# Mutating a nanobody against an AraC/XylS-type helix-turn-helix protein

The target was an HTH araC/xylS-type domain-containing protein from Bacillales.

Target sequence: MESGAFAAFEQIKSKLENAYMDHHRIEKMAEEYGISASYLRKLFLKYTGMGPKEYHMHIQNQQACRYLTFTDYPVREIAKLCGFYEEYHFSKMFKQLNGVSPTAYRSSQRTGE

Starting nanobody, numbered sequentially rather than by an antibody scheme: EVQLLESGGGEVQPGGSLRLSCAASGFTLSNYPMSWYRQAPGKQREWVSTIYTGGNIKYAESVKGRFTISRDNAKNTLYLQMSSLRAEDTAVYYCAKVSFGSDAEDADGMDYWGQGTLVTVKP

Folding the sequences together gives this model.
């Protein structure tokens, strides 16, 4: 059987990508697939350039950017769709990752012809 | 192992230019906001500039229009092109990796720092 650790990594990565709105306990997921959290982190760093928790937030951010670009949903609703209970926490994280507020990001996408 | 290695510092006359480089290893530089900070003798580290994951860029007011941050993702390297240098720009310049989701303008939000490279602008 080829690397079970790589198969576990791929399944966890797919879960983070497809269920980005859900809360994920990375250590529990690693245990469920039979690898250490430390080794899972090494695989994520090697193949994605970031740890698994950071990868999950990266996907959440990508989806947020898509909602801001392609919908007129209020920022509060986008926060919920991306798995954030509070709009404030979503907006803070978004600004820290992208350098602009969600509202400013949306404006730039609509006027960046 | 995460490492940040700055280079390109040196002595320069007022009005001169320097290009600082920061080679990153152990992570993909473009997946994180990356910052330049500087520290003049006897002062606290001061935020200079940040390039964010989506390519948005911010500068401290004191360097706006004179400094340009950029990155080369293929080389996993961050740059700071400095021009119109002044005596008050004399400092050790640090490359820093912003902890994911942290405030890039807050030094406490950095999880790794380079060793620094000295820039001296002659009086």
């Amino acid at each position: 059987m080829e690397s079970g650790a790589f198969a576990a990594f791929e399944q966890i990565k797919s879960k983070l990508e497809n269920a980005y709105m859900d809360h994920h306990r990375i250590e529990k997921m690693a245990e469920e697939y039979g690898i250490s959290a430390s080794y899972l982190r090494k695989l994520f760093l090697k193949y994605t350039g970031m740890g698994p928790k950071e990868y999950h937030m990266h996907i959440q951010n990508q989806q947020a950017c898509r909602y801001l670009t392609f919908t007129d949903y209020p920022v509060r609703e986008i926060a919920k769709l991306c798995g954030f209970y509070e709009e404030y926490h979503f907006s803070k994280m978004f600004k820290q990752l992208n350098g602009v507020s969600p509202t400013a990001y949306r404006s730039s996408q609509r006027t960046g012809e | 192992e995460v490492q940040l290695l700055e280079s390109g510092g040196g002595e320069v006359q007022p009005g001169g230019s320097l290009r600082l480089s920061c080679a990153a290893s152990g992570f993909t530089l473009s997946n994180y906001p990356m910052s330049w900070y500087r520290q003049a003798p006897g002062k606290q580290r001061e935020w200079v500039s940040t390039i964010y994951t989506g390519g948005n860029i911010k500068y401290a007011e004191s360097v706006k229009g004179r400094f340009t941050i950029s990155r080369d993702n293929a080389k996993n390297t961050l740059y700071l092109q400095m021009s119109s240098l002044r005596a008050e720009d004399t400092a050790v310049y640090y490359c820093a990796k912003v902890s994911f989701g942290s405030d890039a303008e807050d030094a406490d939000g950095m999880d790794y720092w380079g060793q620094g490279t000295l820039v001296t602008v002659k009086p």

All structures and binding effects described here were computed, and none was measured at the bench.

## 1. K58R/F100W

In the starting design, the first template, Lys58 of CDR2 lay against target Gly99 and hydrogen-bonded to its backbone, near the like charge of target Lys95. Phe100 of CDR3 rested on target Glu54, Met57, His58 and Leu97.

K58R/F100W likely made a poorer binder than the template. The mutant could not be placed reliably on the target, so neither mutation could be singled out.

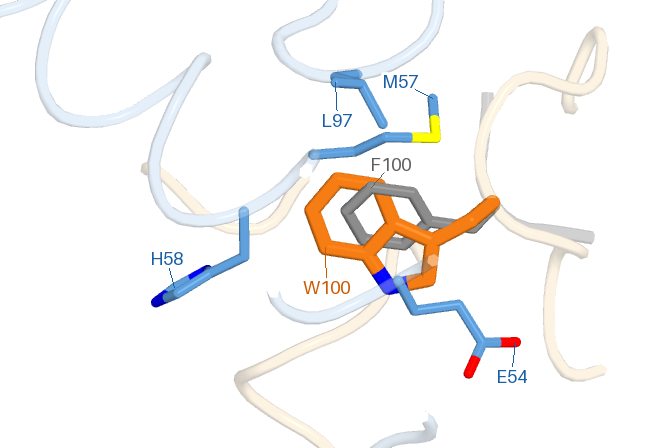
F100W, with the old side chain in gray, the new one in orange, and target Glu54, Met57, His58 and Leu97 in blue. These views use one predicted model apiece and draw its polar contacts as dashes; a bond that most other predictions lack is treated as absent in the text.

## 2. F100I/S102L

Both mutations fell in CDR3, where Phe100 contacted target Glu54, Met57, His58 and Leu97, and Ser102 grazed target Gln96.

With F100I/S102L adopted, the target was expected to be held more weakly, so the template stayed. No dependable binding geometry emerged. Isoleucine may have covered the helical surface less well than a flat ring, though S102L could also have been responsible.

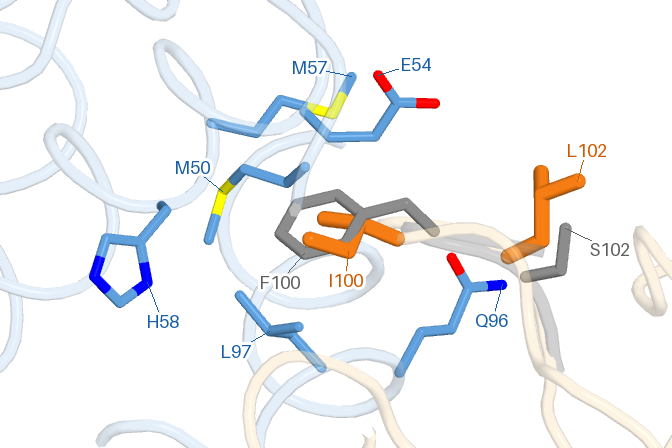
F100I and S102L beside target Met50, Glu54, Met57, His58, Gln96 and Leu97.

## 3. Y32I/N56G

Tyr32 of CDR1 leaned on target Met50, and Asn56 of CDR2 hydrogen-bonded to the backbone of target Asn98.

Predicted binding went down with Y32I/N56G, and the pair was dropped. The mutant's placement was uncertain. Removing either the aromatic ring or the hydrogen-bonding amide could have caused the decline.

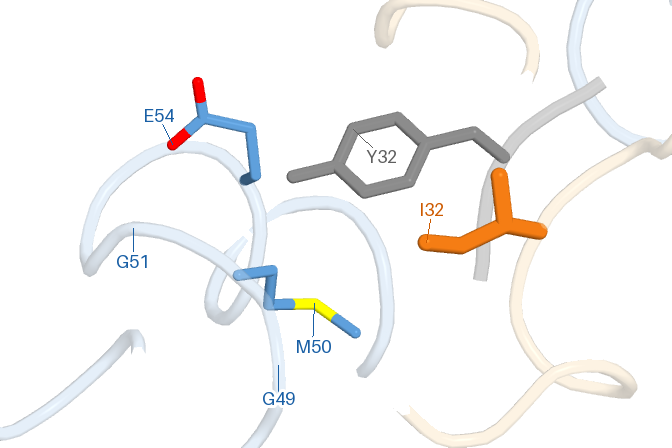
Y32I with target Gly49, Met50, Gly51 and Glu54.

## 4. K58S/D103N

Binder Lys58 bonded to the backbone of target Gly99 close to target Lys95, while Asp103 of CDR3 brushed target Gln96.

Grafting K58S/D103N onto the template left its modelled grip about unchanged, and neither was kept. Ser58 made no lasting contact, and Asn103 remained marginal. Relief of charge repulsion may have offset the lost hydrogen bond.

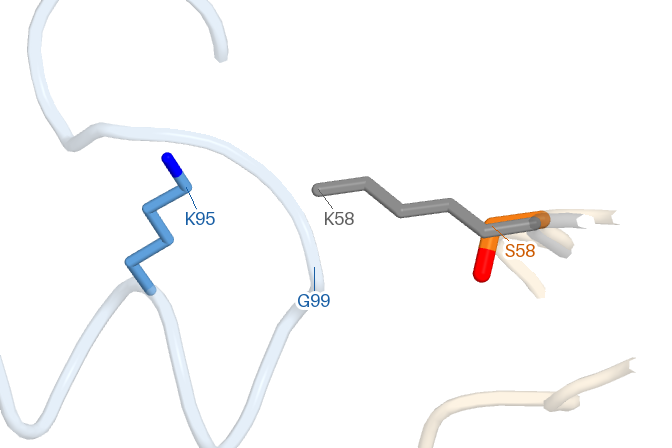
K58S with target Lys95 and Gly99.

## 5. Y52I

Tyr52 of CDR2 lay across target Gln96, Leu97, Asn98 and Gly99, where a helix gave way to a loop.

Predicted affinity after Y52I was reduced, and tyrosine was retained. The new contacts could not be assigned with confidence, but this single mutation suggested that the broad ring covered the helix end in a way isoleucine could not.

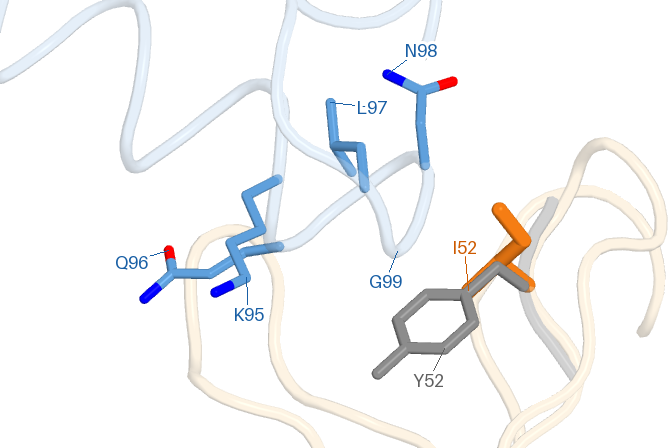
Y52I, with the mutant laid onto the template's pose, beside target Lys95, Gln96, Leu97, Asn98 and Gly99.

## 6. N31Y

Asn31 of CDR1 hydrogen-bonded to the backbone of target Thr48 and touched target Met50.

The N31Y mutant was predicted to associate more readily than the template, and replaced it. Tyr31 gave up the hydrogen bond but reached target His58 as well as Met50. Binder Thr28 now bonded to the target's Thr48 backbone, while binder Pro33 and Phe100 gained contact with target Leu97 and Met50, respectively. The ring probably added packing at little cost because a neighbor took over the polar role.

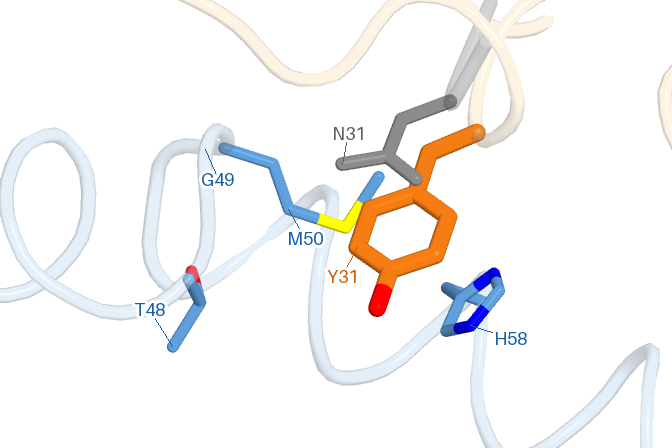
N31Y among target Thr48, Gly49, Met50 and His58.

## 7. F27S/K58E

Phe27 of CDR1 only skimmed target Gly49. Binder Lys58 sat against target Gly99 and bonded to its backbone.

F27S/K58E likely gave a far poorer binder than the template and was discarded. No convincing complex was modelled. Serine may have removed internal support for CDR1, and glutamate could not donate the hydrogen bond that lysine had made, but these effects were not separated.

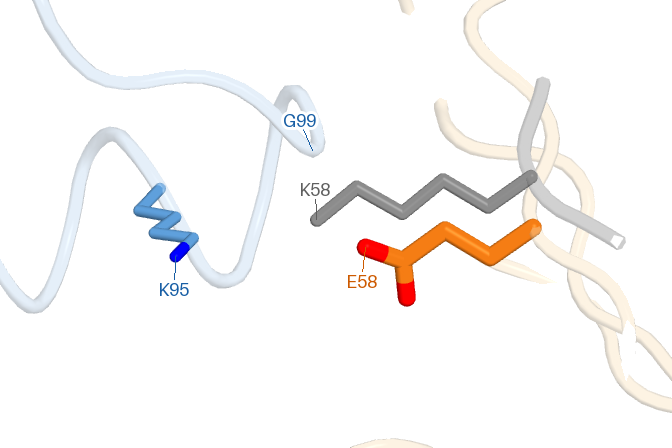
K58E near target Lys95 and Gly99.

## 8. T28A/G101L

Binder Thr28 hydrogen-bonded to the backbone of target Thr48 and, through its own backbone, to that of target Gly49. In CDR3, the backbone of Gly101 bonded to target Gln96.

With T28A/G101L in place, the target was expected to be held about equally tightly, so the template stood. Leu101 kept the backbone bond and reached target Met57 and Met93. However, Ala28 lost its hydrogen bonds, and binder Phe100 left target His58. Gains and losses may have cancelled.

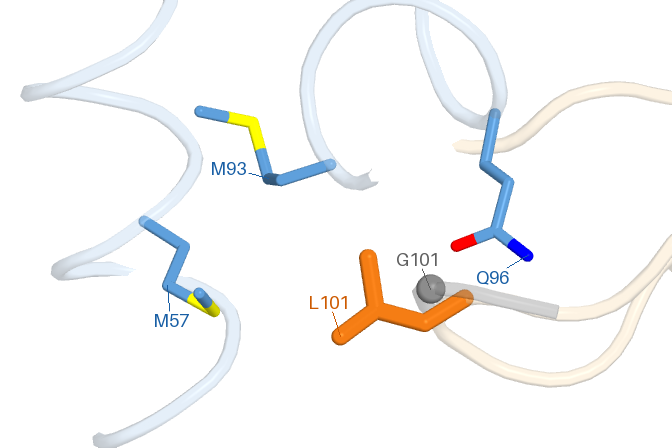
G101L with target Met57, Met93 and Gln96.

## 9. F27T

Binder Phe27 had only a glancing contact with target Gly49.

Computed binding went down with F27T, and phenylalanine stayed. The mutant had no trustworthy placement, and so slight an original contact did not explain the loss. This ring often packs inward in nanobodies, so a role in shaping CDR1 would fit both this result and mutant 7.

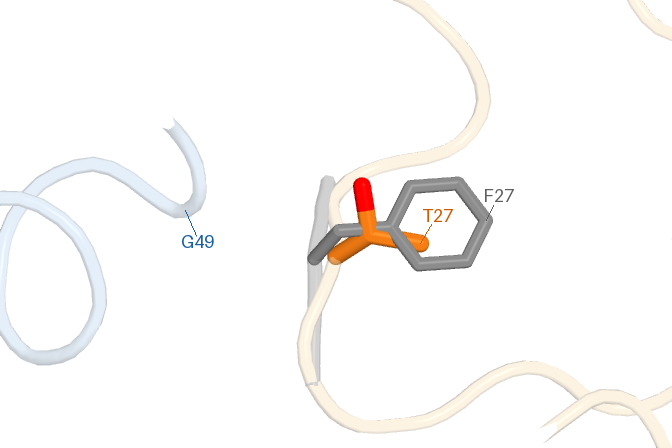
F27T next to target Gly49.

## 10. T53V/G101L

Thr53 of CDR2 hydrogen-bonded to the backbone of target Leu97 through both its side chain and its main chain. The backbone of binder Gly101 bonded to target Gln96.

Grafting T53V/G101L onto the template improved its predicted grip, and both were carried forward. Val53 kept the main-chain bond and packed against target Leu97. Leu101 kept its own bond and again met target Met57 and Met93, although binder Phe100 lost target Met50 and His58. Added nonpolar contact probably outweighed the losses, but neither mutation was tested alone.

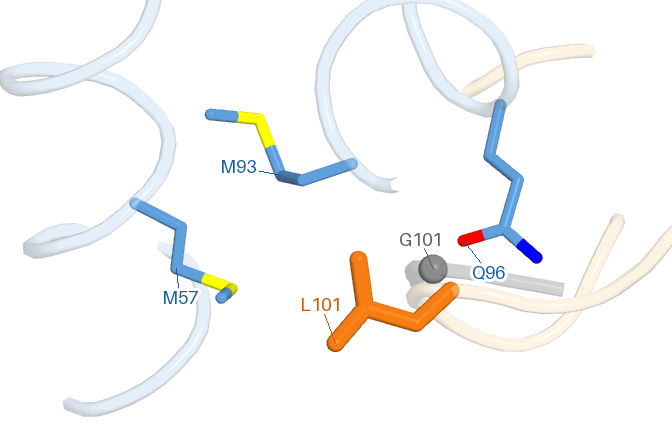
G101L beside target Met57, Met93 and Gln96.

## 11. Y31F/F100K

Binder Tyr31 rested on target Met50 and His58, and binder Phe100 on target Glu54 and Met57.

Predicted affinity after Y31F/F100K was greatly reduced, and the pair was rejected. Phe31 preserved the tyrosine's contacts, whereas Lys100 found no steady partner, not even target Glu54. That pointed to F100K as the likelier cause, since a flexible, charged chain is a poor substitute for a ring against methionine.

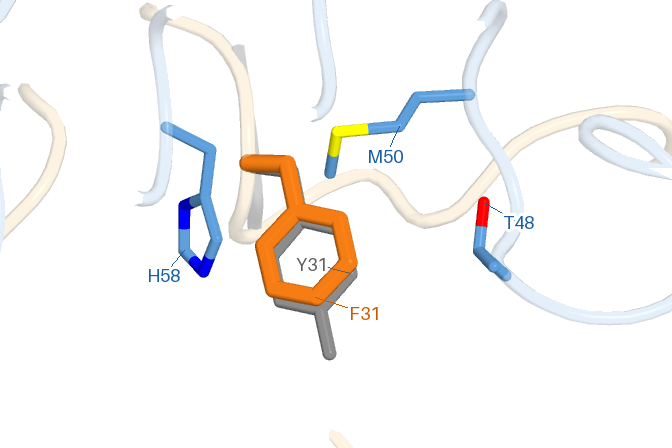
Y31F with target Thr48, Met50 and His58.

## 12. P33N

Pro33 of CDR1 sat against target Leu97.

The P33N mutant was predicted to associate less readily than the template and was set aside. Asn33 hydrogen-bonded to the backbones of target Gln96 and Leu97, and binder Leu101 gained packing with both, while binder Tyr52 lost target Gln96. The added contacts did not account for the decline. Perhaps proline's rigidity mattered, or stripping water from the amide cost more than its bonds returned.

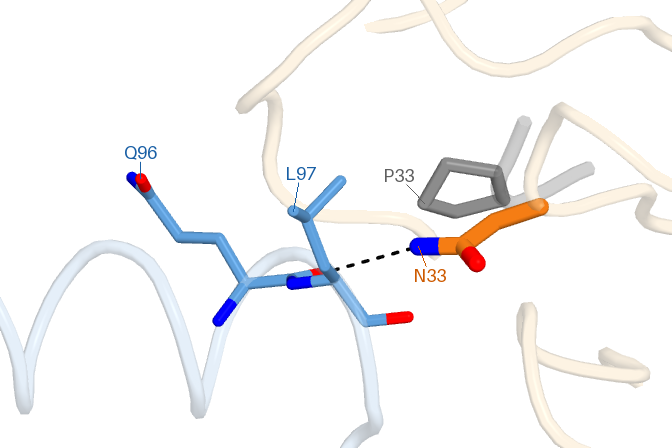
P33N beside target Gln96 and Leu97.

## 13. P33V/K58S

Binder Pro33 contacted target Leu97, and binder Lys58 bonded to the backbone of target Gly99.

P33V/K58S likely produced a poorer binder than the template and was not kept. Val33 still touched target Leu97, while Ser58 had no stable contact. K58S had been tolerated in mutant 4, albeit in another background, so suspicion fell on losing proline's restraint of the loop.

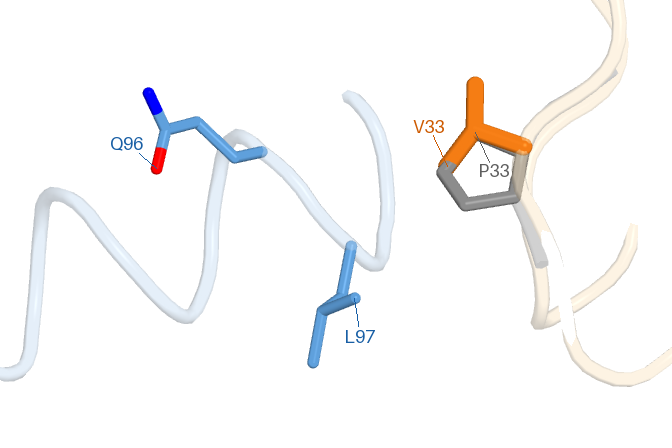
P33V with target Gln96 and Leu97.

## 14. G54A/S102G

Gly54 of CDR2 made only faint contact with target Leu97 and Asn98, as binder Ser102 did with target Gln96.

With G54A/S102G adopted, the target was expected to be held more tightly, and this mutant became the template. The Ala54 backbone hydrogen-bonded to target Asn98, while Gly102 stayed peripheral. Binder Leu101 gained packing with target Gln96 and Leu97, and binder Tyr52 lost target Gln96. Alanine may have steadied CDR2, or glycine may have let CDR3 settle closer.

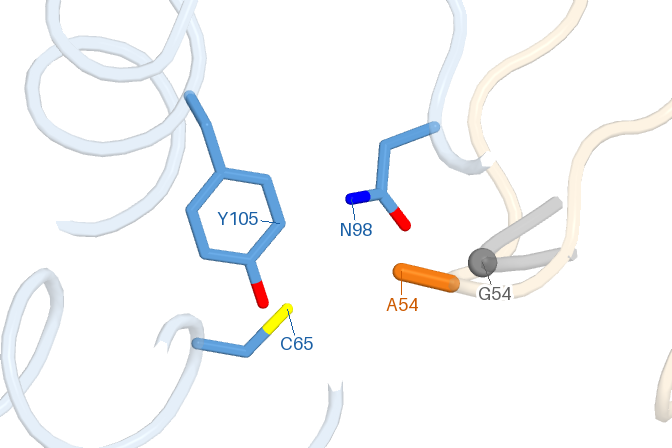
G54A among target Cys65, Asn98 and Tyr105.

## 15. T28S/L101V

Binder Thr28 bonded to the backbone of target Thr48. Binder Leu101 nestled among target Met57, Met93, Gln96 and Leu97, with a backbone bond to that glutamine.

Predicted binding fell sharply with T28S/L101V, and the template was retained. Ser28 merely brushed target Thr48 and Gly49. Val101 kept the backbone bond but none of the packing, though binder Phe100 gained target Leu97. Valine was probably too short to reach the methionines, and the lost CDR1 bond may have added to the cost.

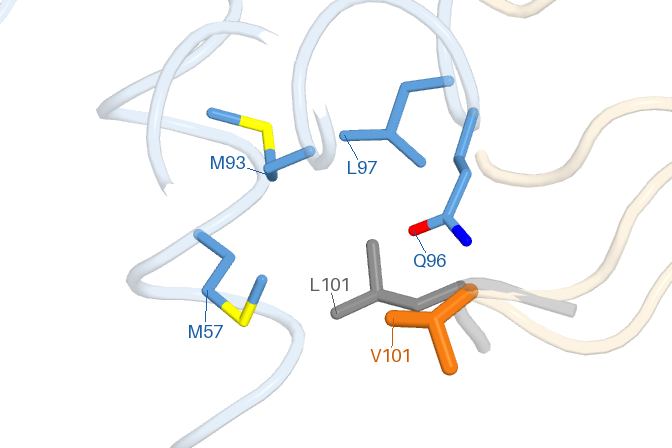
L101V with target Met57, Met93, Gln96 and Leu97.

## 16. K58E/L101Y

Binder Lys58 bonded to the backbone of target Gly99, and binder Leu101 occupied the patch formed by target Met57, Met93, Gln96 and Leu97.

Grafting K58E/L101Y onto the template greatly loosened its modelled grip, and both were dropped. No reliable arrangement on the target was found. Tyrosine may have been too bulky or polar for the patch, but K58E had also accompanied the large decline in mutant 7.

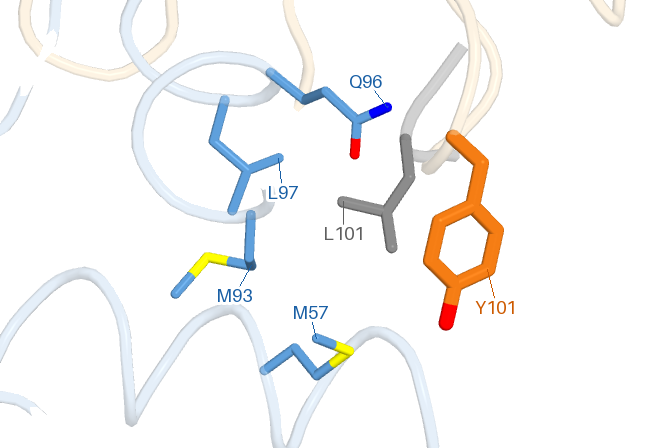
L101Y beside target Met57, Met93, Gln96 and Leu97.

## 17. T28I/N56I

Binder Thr28 hydrogen-bonded to the backbone of target Thr48. Binder Asn56 by now only grazed target Asn98, Gly99 and Val100.

Predicted affinity after T28I/N56I was improved, making this the new template. Ile28 packed against target Thr48, and Ile56 against target Val100 and Tyr105. Binder Tyr32 gained a hydrogen bond to the backbone of target Gly49, and binder Phe100 picked up target Met50 and Leu97. Larger nonpolar side chains apparently suited these sites, though their separate contributions were unknown.

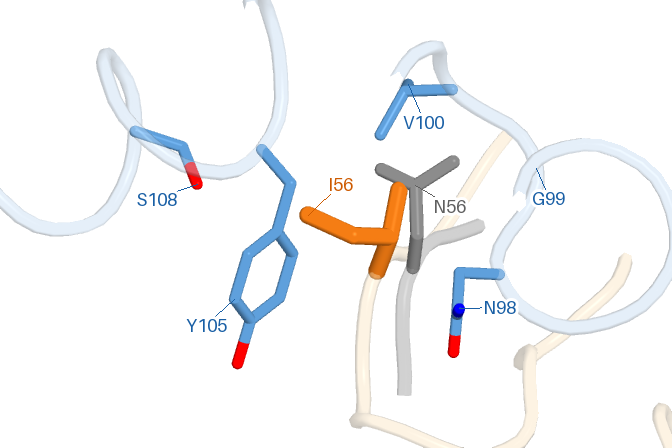
N56I among target Asn98, Gly99, Val100, Tyr105 and Ser108.

## 18. Y32F

Binder Tyr32 lay on target Met50 and bonded to the backbone of target Gly49.

The Y32F mutant was predicted to associate about as readily as the template, which stayed. Phe32 lost the hydrogen bond but packed against both target residues, suggesting that the hydroxyl added little as long as the ring remained.

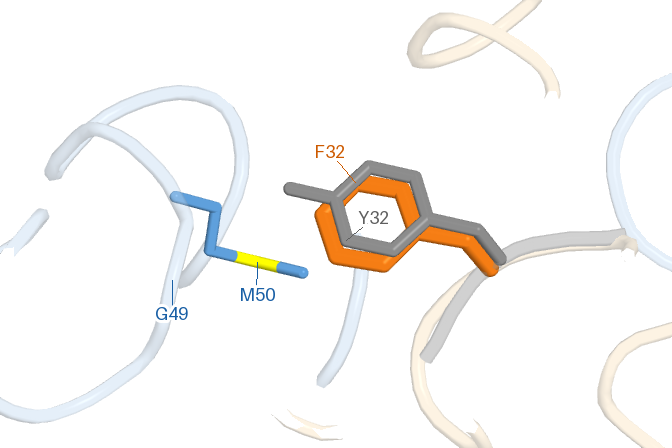
Y32F with target Gly49 and Met50.

## 19. Y32F/I57T

Binder Tyr32 engaged target Gly49 and Met50, whereas Ile57 of CDR2 had no persistent contact with the target.

Y32F/I57T likely left the binder on par with the template and was not carried forward. Phe32 packed as in mutant 18, and Thr57 stayed out of contact, which probably explained why it was tolerated.

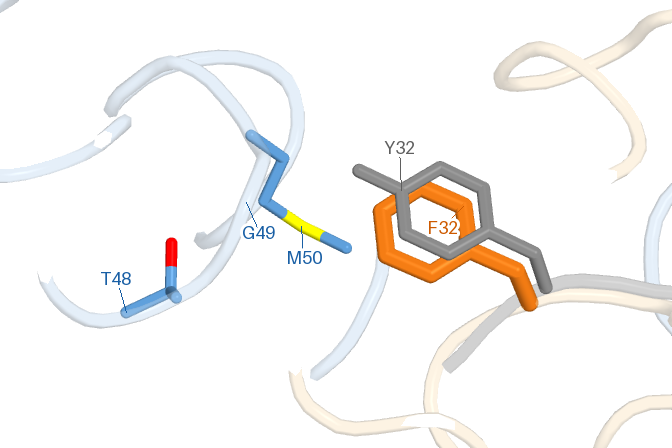
Y32F beside target Thr48, Gly49 and Met50.

## The final design and what the predictions favored

The best design overall was mutant 17, which carried T28I/N31Y/T53V/G54A/N56I/G101L/S102G relative to the start. It was predicted to bind far better than the starting nanobody, with moderate confidence in the modelled interface.

Final sequence: EVQLLESGGGEVQPGGSLRLSCAASGFILSYYPMSWYRQAPGKQREWVSTIYVAGIIKYAESVKGRFTISRDNAKNTLYLQMSSLRAEDTAVYYCAKVSFLGDAEDADGMDYWGQGTLVTVKP

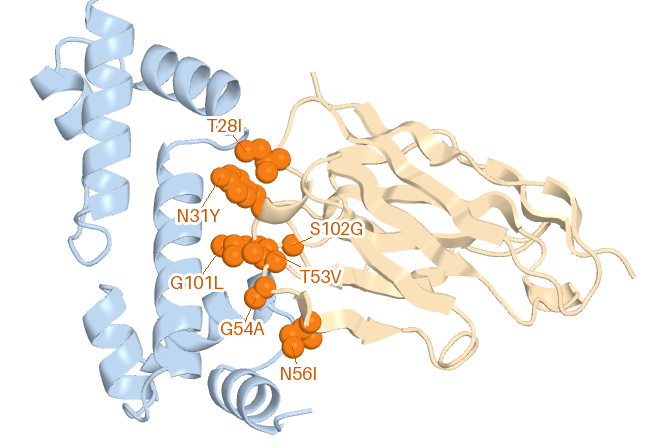
The whole final complex, with the target in pale blue, the binder in pale orange and the side chains that differ from the start as orange spheres.

The predictions favored nonpolar packing supported by hydrogen bonds involving the backbone. In CDR3, they favored an aromatic ring at 100, against target Met50, Glu54, Met57 and Leu97, and leucine at 101, long enough to reach target Met57 and Met93. In CDR1, they favored rings at 31 and 32 around target Met50, with isoleucine at 28 on target Thr48. Binder Phe27 and Pro33 appeared worth keeping, probably for loop shape.

In CDR2, the preferred arrangement put a broad ring at 52 over target Leu97 to Gly99, with valine at 53 and alanine at 54 bonding through their backbones. Isoleucine at 56 met target Val100 and Tyr105. Binder Lys58 bonded to target Gly99, though that bond seemed dispensable.

Single mutations argued against isoleucine at binder position 52, threonine at 27 and asparagine at 33. Paired mutations argued, less directly, against lysine, isoleucine or tryptophan at 100, valine or tyrosine at 101, and glutamate at 58. Extra hydrogen bonds alone did not ensure better predicted binding.